A phenylalanine on a loop of the target sat against several nanobody side chains at once, next to a helical face that mixed charged and hydrophobic residues. The target was an ABC transporter domain-containing protein from Lactobacillus bombicola, possibly just one domain of it. Every structure and outcome described here was computed, and none was measured.

Target sequence: MIVETKNLYKEYQKVVSATLFHKKYQQILAVHDVSFQIKAGEHVGLVGLNGSGKSTLIKMILGILQPTSGKVETFGCVPVDNRQKNALKIGVVFGQRSQLRWDLPAMDTFRLNQELYQVPQTSFEQRVRELFQMLDVKDFLFQPVRSLSLGQRMKVEFIAVLIHDPDLIILDEPTIGLDVLSKNSIVHFLKTLTNKTIIFTS

Starting nanobody: QVQLVESGGGLVQAGGSLRLSCAASGFTSRPIVAAWYRQAPGKEREWVAAIFYDDDDTKYADSVKGRFTISRDNAKNTVYLQMNSLKPEDTAVYYCYVFQRGEYWGQGTQVTVSA

Modelled complex:
């Protein structure tokens, strides 16, 4: 099992009104009694949760948030206690947030991720050559990310996430806002990752 | 030690041609991509052209398409930029760039295009 949850719950306290002297709070039950298992190599879509519930579940799988009650395991261990170790094996893509430096070319992010994850030079070279070809990104690696279309940006974002060869890839609305051709290209690429575990939301 | 040495810059009249060379040494494995950048006074450094070592695929900035050609000679470990139909706005310091396990830059060569 790469991910397992058992009777998982998460509640938030959210400010719903505020005056100069007073705040009013409401409890929000974002995740309610969620139990599931994800095996290695599975491509799994998260359905049946509201947007805040999906994001909250992802954060608990990553170890960013602790459950209110219940259990979550990632790579067979408790995520909040193993966040750094697990991060070496996880790649996360947010469709509405980018890890790319807006003012720099995509190449800078690939180099930084190689250093951050201590990727051996031979592995890095082979991986980027393959990914550049598969995603057809060579036309736009050298200009600043700010000049890229959303579809182009998403392709370089996928490459950036795959630099350290993660076992688990989490995709939060990865095709939101893309035209049909870009969506089809990205879906096709994801299907080629048959040896990876993928969790996606839509 | 990785070193990139540019040559071939100079003064040329508008409409003329120059060929820049970048001699590369000290690489222990084949690079991924080589490129040329340029920087005019008071402007940001901008990308001009790139060539990928795997398949010799070439890419160009819109401002130079059809006028500039990037190529390489593997036996000489040298990357070239053939610049034709030069315009005064092509005046800049031209830098050789190579990406392998990191970014490597040459010291630059001046190209000046007079009206």
């Amino acid at each position: 099992m790469i991910v397992e949850t058992k009777n998982l719950y998460k509640e938030y306290q959210k400010v719903v009104s505020a005056t100069l002297f007073h705040k009013k709070y409401q409890q929000i039950l974002a995740v309610h009694d969620v139990s599931f298992q994800i095996k290695a190599g599975e491509h799994v879509g998260l359905v049946g949760l509201n947007g805040s519930g999906k994001s909250t579940l992802i954060k608990m799988i990553l170890g960013i948030l602790q459950p209110t009650s219940g259990k979550v395991e990632t790579f067979g261990c408790v995520p909040v206690d193993n966040r750094q170790k697990n991060a070496l094996k996880i790649g996360v893509v947010f469709g509405q947030r980018s890890q790319l430096r807006w003012d720099l070319p995509a190449m800078d992010t690939f180099r930084l991720n190689q250093e951050l994850y201590q990727v051996p030079q031979t592995s890095f070279e082979q991986r980027v050559r393959e990914l550049f070809q598969m995603l057809d990104v060579k036309d736009f690696l050298f200009q600043p990310v700010r000049s890229l279309s959303l579809g182009q940006r998403m392709k370089v974002e996928f490459i950036a996430v795959l630099i350290h060869d993660p076992d688990l890839i989490i995709l939060d609305e990865p095709t939101i806002g893309l035209d049909v051709l870009s969506k089809n290209s990205i879906v096709h690429f994801l299907k080629t990752l048959t040896n990876k575990t993928i969790i996606f939301t839509s | 030690q990785v070193q990139l040495v540019e040559s071939g810059g100079g003064l040329v009249q508008a409409g003329g041609s120059l060929r820049l060379s970048c001699a590369a040494s000290g690489f222990t494995s084949r690079p991924i991509v080589a490129a040329w950048y340029r920087q005019a006074p008071g402007k940001e450094r901008e990308w001009v052209a790139a060539i990928f070592y795997d398949d010799d695929d070439t890419k160009y900035a819109d401002s130079v398409k059809g006028r500039f050609t990037i190529s390489r000679d593997n036996a000489k470990n040298t990357v070239y930029l053939q610049m034709n139909s030069l315009k005064p706005e092509d005046t800049a310091v031209y830098y050789c760039y190579v990406f392998q396990r990191g970014e490597y830059w040459g010291q630059g060569t001046q190209v000046t295009v007079s009206a």

Residues are numbered sequentially along each chain, without an antibody numbering scheme. The phenylalanine was target F142, contacted by nanobody V33, W47, A50 and F52. CDR1 faced the target helix bearing E125 and R129, CDR2 reached target K138 and D139, and CDR3 lay near target M107, R111 and Q121. Each variant was built on, and compared with, the current lead, initially the starting nanobody. All mutations were in the nanobody.

## Variant 1: R30Y and P31R

In CDR1, R30 sat near the like-charged target R129, which P31 only grazed. With both replaced, predicted binding was weaker, and the pair was dropped. No reliable pose emerged, so contacts could not explain the result. Moving the arginine along may have preserved the repulsion while sacrificing proline's rigidity.

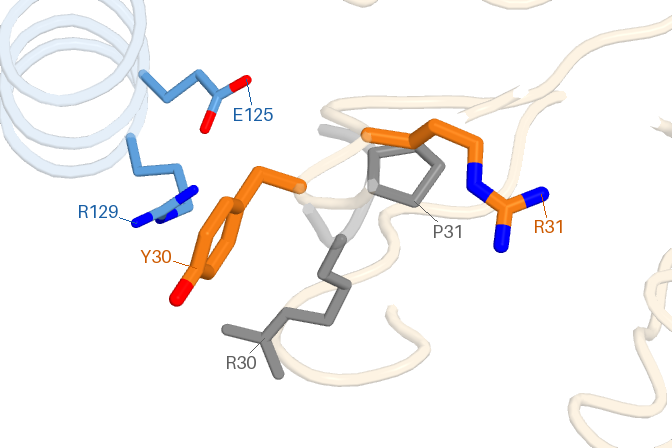
R30Y and P31R near target E125 and R129, with old side chains in gray, new ones in orange and target residues in blue. In every panel, a dashed line is a polar contact in that particular model; only those that persist from model to model count as bonds in the text.

## Variant 2: R30G and G102D

R30G removed the arginine beside target R129, while G102D added an acid in CDR3 where glycine had brushed target R111. The modelled interface improved, and this became the current lead. G30 made only faint contact with target E125 and R129, and D102 lay near the like-charged target E115. Less repulsion from R129 was a plausible benefit, but neither mutation was tested alone.

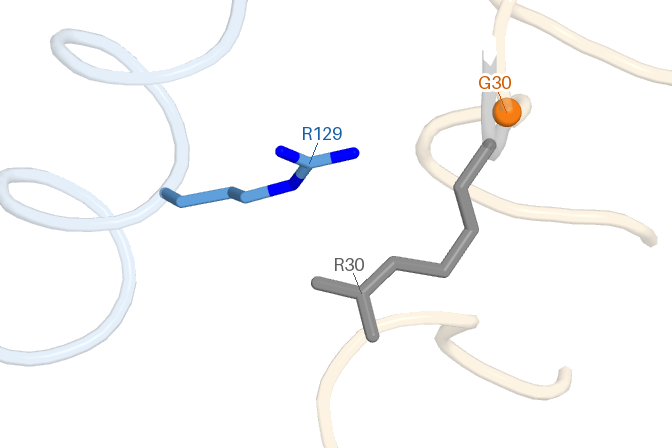
R30G beside target R129.

## Variant 3: S29G and F52V

S29 in CDR1 hydrogen-bonded to target E125, and F52 in CDR2 rested against target F132, K138, L141 and F142. Shrinking both was predicted to destabilize the complex severely, leaving no dependable pose. Valine probably could not fill the ring's largely hydrophobic niche, although the lost serine hydroxyl may also have mattered.

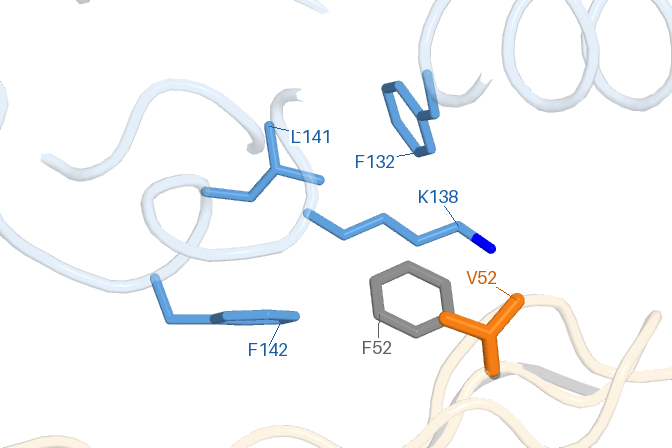
F52V laid onto the earlier design's pose, with target F132, K138, L141 and F142.

## Variant 4: I32G and D54E

I32 in CDR1 lay against target F124, E125 and V128, and D54 in CDR2 against target R129. Predicted binding was much weaker, and the nanobody could not be placed with confidence. Stripping away the isoleucine's hydrophobic surface seemed a likelier cause than lengthening the acid, though the two were not separated.

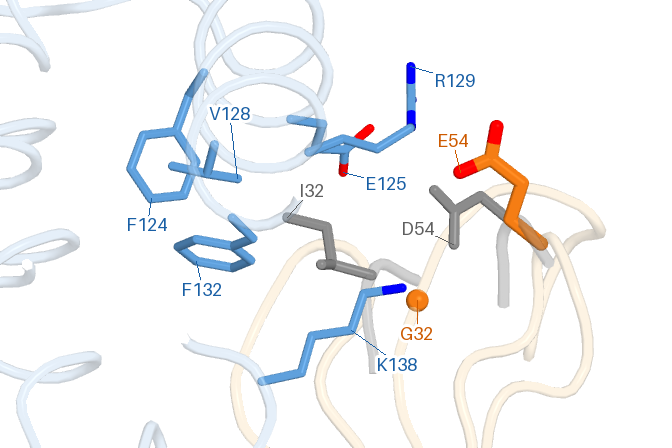
I32G and D54E among target F124, E125, V128, R129, F132 and K138.

## Variant 5: Y97M and Q100S

Both CDR3 residues made marginal contact in the current lead, Y97 with target M107 and Q100 with target Q121, F124 and E125. The pair was computed to be highly unfavorable and gave no trustworthy pose. Such light contacts did not explain the loss; perhaps one residue helped hold CDR3 in shape.

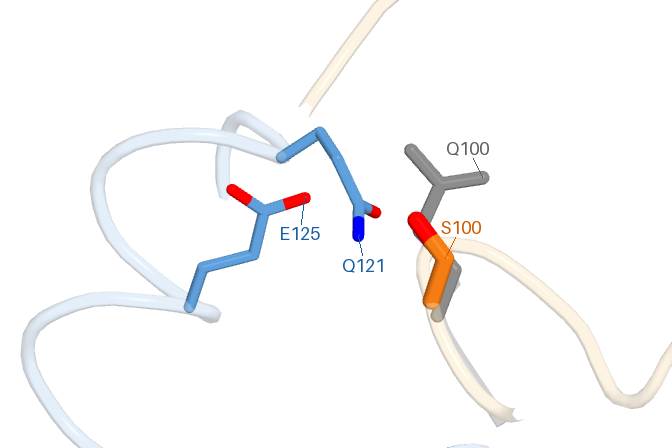
Q100S near target Q121 and E125.

## Variant 6: D55G and E103P

D55 in CDR2 formed a salt bridge with target K138, while E103 in CDR3 sat close to the acidic target D108. Predicted binding was essentially unchanged, and the current lead was kept. Neither new residue held a steady contact, but nanobody D102 left target E115 and formed a salt bridge with target R111. Better charge pairing around CDR3 may have offset the loss in CDR2.

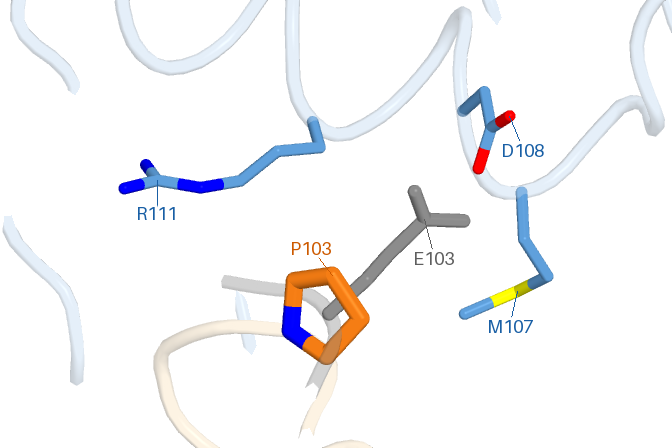
E103P near target M107, D108 and R111.

## Variant 7: D57Y and E103Y

Tyrosines replaced D57 in CDR2, another salt-bridge partner of target K138, and E103, the neighbor of target D108. The modelled interface deteriorated sharply, with no credible pose. Removing the charge at 103 had been tolerated in variant 6, which pointed tentatively to the bulk of the rings or the loss of D57.

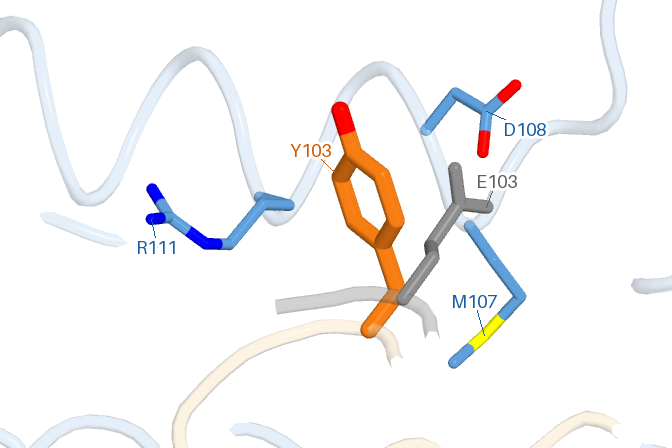
E103Y near target M107, D108 and R111.

## Variant 8: D54N

This mutation neutralized the CDR2 aspartate lying against target R129. It was computed to be roughly neutral and was not carried forward. N54 kept that contact, and nanobody D102 again gained a salt bridge with target R111. The charge at 54 appeared dispensable here, given a side chain of similar shape.

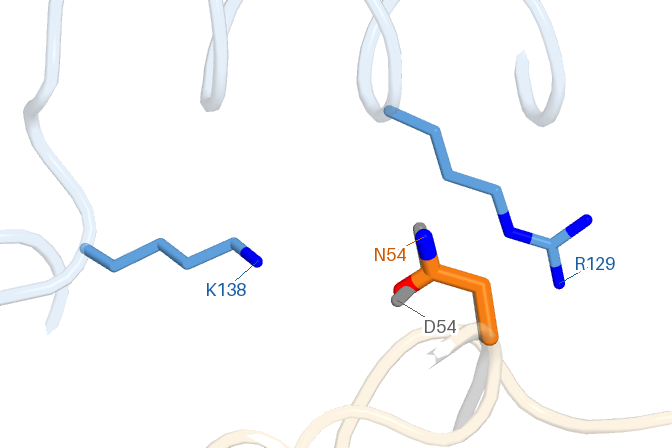
D54N with target R129 and K138.

## Variant 9: V33M and D102G

V33 in CDR1 touched target F142, and D102, here returned to glycine, lay near target E115. Together the mutations were predicted to weaken binding greatly, and no convincing pose remained. The starting nanobody had bound in the model with G102, so crowding of F142 by the longer methionine was the more natural suspect, though unproven.

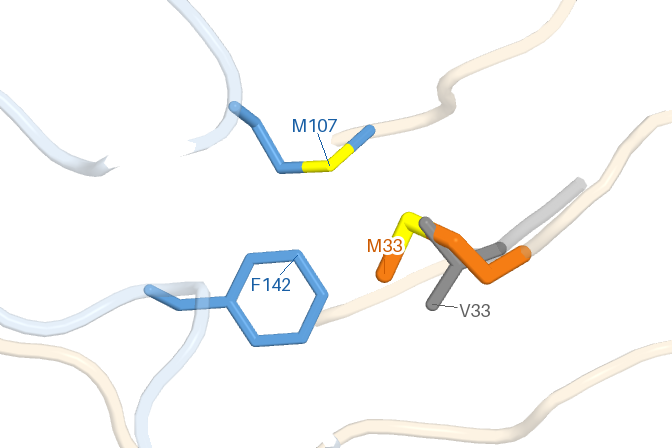
V33M with target M107 and F142.

## Variant 10: R101N

R101 in CDR3 lay along target Q114 and Q121. Asparagine was predicted to strengthen binding, and the variant became the current lead. N101 settled against target Q121 and F124, and D102 packed against target R111. In CDR1, S29 gained a hydrogen bond to target Q121, and the G30 backbone gained one to target R129.

The nanobody gave up the contacts of I32 with target F124 and D54 with target R129, along with the salt bridge from D57 to target K138. The shorter, neutral side chain probably let CDR1 and CDR3 seat better on the helices.

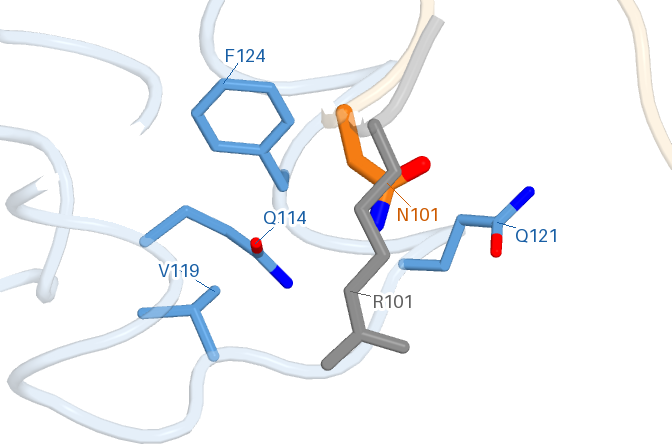
R101N among target Q114, V119, Q121 and F124.

## Variant 11: Q100S

Q100 in CDR3 now hydrogen-bonded to target E125. Serine was predicted to destabilize the complex and was not kept. S100 made a backbone hydrogen bond to target Q121 instead, and the new hydrogen bonds from nanobody S29 and G30 disappeared. Nanobody D57 replaced D54 in a salt bridge with target K138. Serine was probably too short to reach E125, and it may also have contributed to the loss in variant 5.

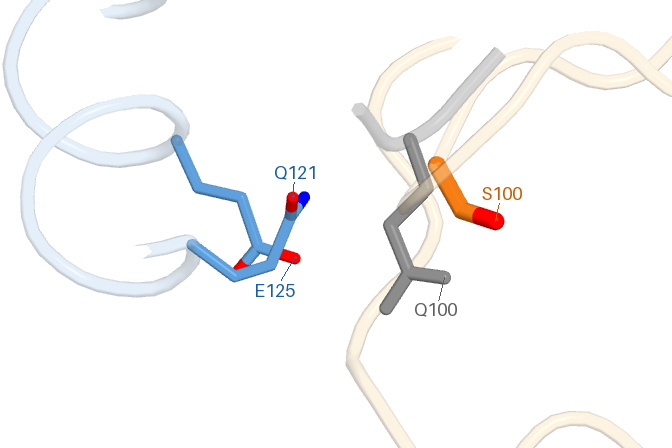
Q100S with target Q121 and E125.

## Variant 12: I32H and D102Y

I32 nestled against target E125, V128 and F132, while D102 lay against target R111 and formed a salt bridge with it. Predicted binding was far weaker, with no reliable pose. A polar ring on a hydrophobic patch and a broken charge pair could each have been responsible.

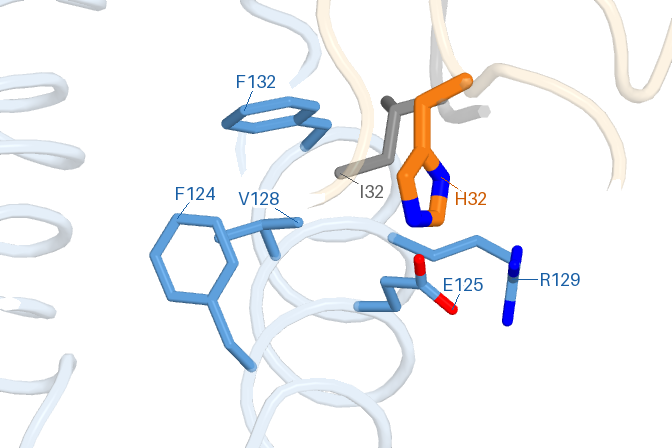
I32H among target F124, E125, V128, R129 and F132.

## Variant 13: S29A and K59A

S29 hydrogen-bonded to target Q121 and E125. K59 in CDR2 lay along target K138 and D139, forming a salt bridge with the latter. The double alanine was computed to be strongly unfavorable, and its pose was uncertain. Polar anchors were removed at separate parts of the site, so their individual importance stayed unresolved.

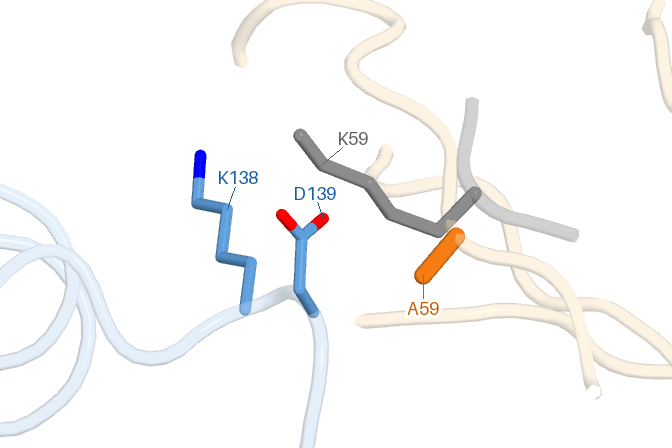
K59A beside target K138 and D139.

## Variant 14: P31T and F99Y

The backbone of P31 hydrogen-bonded to target R129, and F99 in CDR3 sat against target M107, R111 and F124. The modelled interface deteriorated drastically, and no pose could be trusted. Threonine might have loosened CDR1, or the tyrosine hydroxyl might have been poorly accommodated.

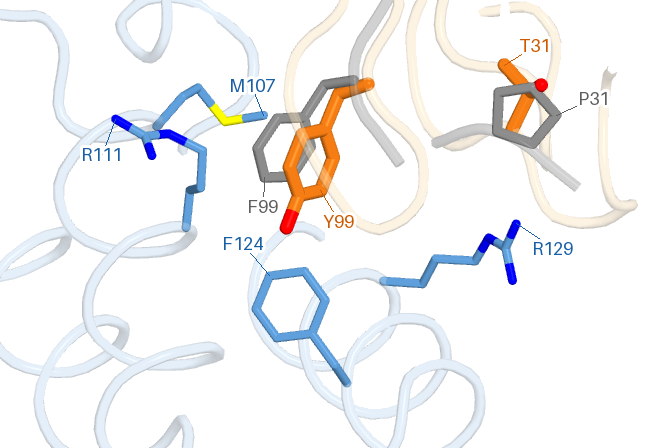
F99Y and P31T laid onto the earlier design's pose, with target M107, R111, F124 and R129.

## Variant 15: F99Y

Here the only change was a hydroxyl on the ring that contacted target M107, R111 and F124. That alone was predicted to weaken binding severely, again without a dependable pose, and could have accounted for variant 14. The niche was probably too snug or too nonpolar for the added group.

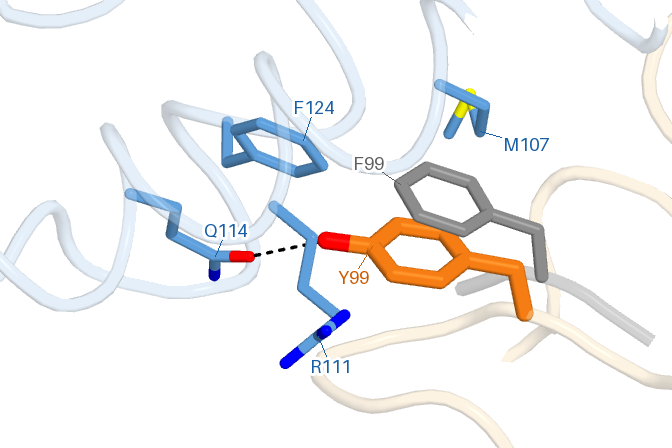
F99Y among target M107, R111, Q114 and F124.

## Variant 16: S29Y

A large aromatic replaced the CDR1 serine that hydrogen-bonded to target Q121 and E125. Predicted binding was weaker, so serine stayed. Y29 leaned on Q121 without those hydrogen bonds, the G30 backbone lost target R129, and I32 lost target V128. Nanobody D54 and D57 regained their contacts with target R129 and K138, respectively, evidently without compensating. The ring probably displaced CDR1 from the helix.

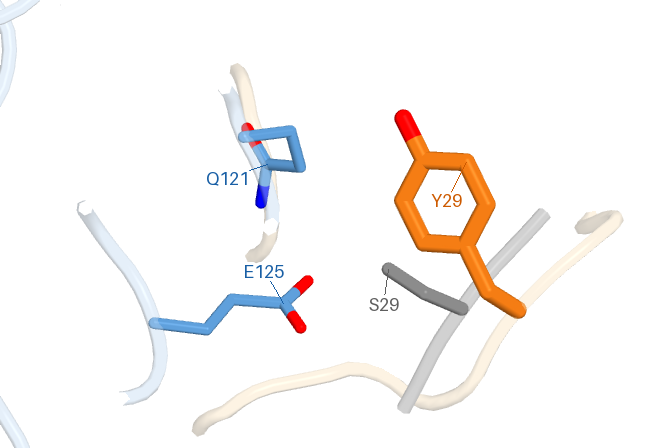
S29Y near target Q121 and E125.

## Variant 17: D55G and F99V

D55 formed a salt bridge with target K138, and F99 filled the space by target M107, R111 and F124. The combination was predicted to destabilize the complex greatly and yielded no credible pose. D55G had been tolerated in variant 6, albeit in another background, so suspicion fell on F99V. Valine probably underfilled a niche that had also disfavored tyrosine.

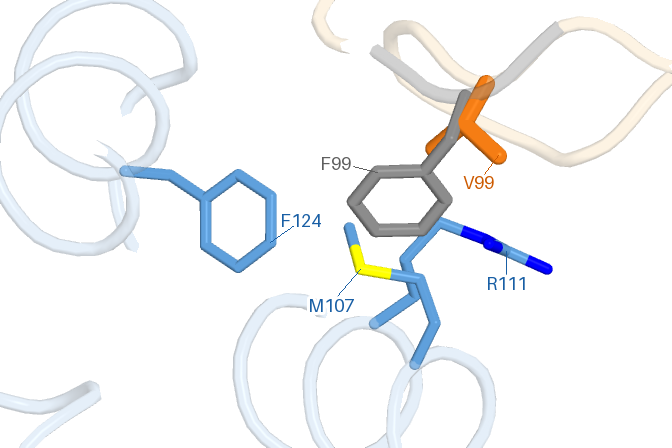
F99V among target M107, R111 and F124.

## Variant 18: G30K and E103I

G30 hydrogen-bonded to target R129 through its backbone. E103 now lay against target R111 in a salt bridge, but remained close to the like-charged target D108. Predicted binding was much stronger, and the variant became the current lead. K30 kept the backbone hydrogen bond, and I103 packed against D108. Nanobody D54 switched its salt bridge from target K138 to R129, D57 regained K138, S29 lost target Q121, and F52 lost target F132.

Replacing repulsion with packing at D108 plausibly helped, especially as D102 still paired with R111, but neither mutation was isolated. The lysine also showed that positive charge at 30 could be accommodated, so charge alone may not have explained variant 2.

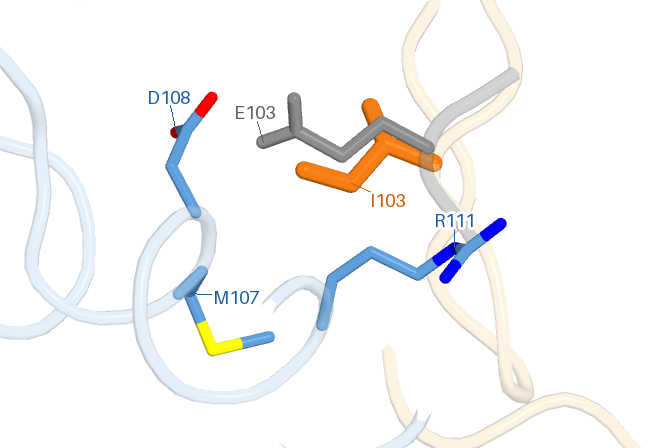
E103I near target M107, D108 and R111.

## The resulting design

Variant 18 was the best design overall, with a confidently modelled interface and much stronger predicted binding than the start. Its net mutations were R30K, R101N, G102D and E103I.

Final nanobody: QVQLVESGGGLVQAGGSLRLSCAASGFTSKPIVAAWYRQAPGKEREWVAAIFYDDDDTKYADSVKGRFTISRDNAKNTVYLQMNSLKPEDTAVYYCYVFQNDIYWGQGTQVTVSA

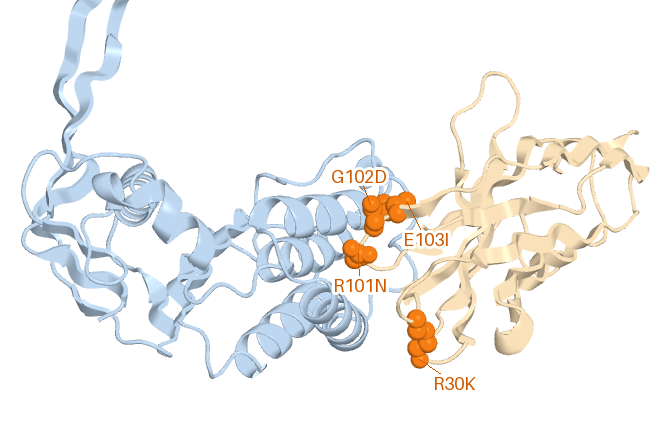
The whole final complex, with the target in pale blue, the nanobody in pale orange and side chains that differ from the start as orange spheres.

## What the predictions favored

The predictions favored preserving the hydrophobic contacts: nanobody F99 against target M107 and F124, I32 against target V128 and F132, and V33, W47, A50 and F52 around target F142. The evidence was clearest for phenylalanine at 99, since positions 32, 33 and 52 were changed only alongside others, and 47 and 50 never were.

Around these, the favored nanobody had a small hydrogen-bonding residue at 29 for target E125, backbone contacts from 30 and 31 to target R129, glutamine over serine at 100, and asparagine over arginine at 101. It paired an acid at 102 with target R111 and set a nonpolar side chain at 103 against target D108. In CDR2, acids faced target R129 and K138, and K59 faced target D139, although the charges at 54 and 55 appeared negotiable.

The changes to avoid, by these predictions, were shrinking the hydrophobic side chains or making them more polar, adding bulk at 29 and, more tentatively, leaving an acid beside target D108.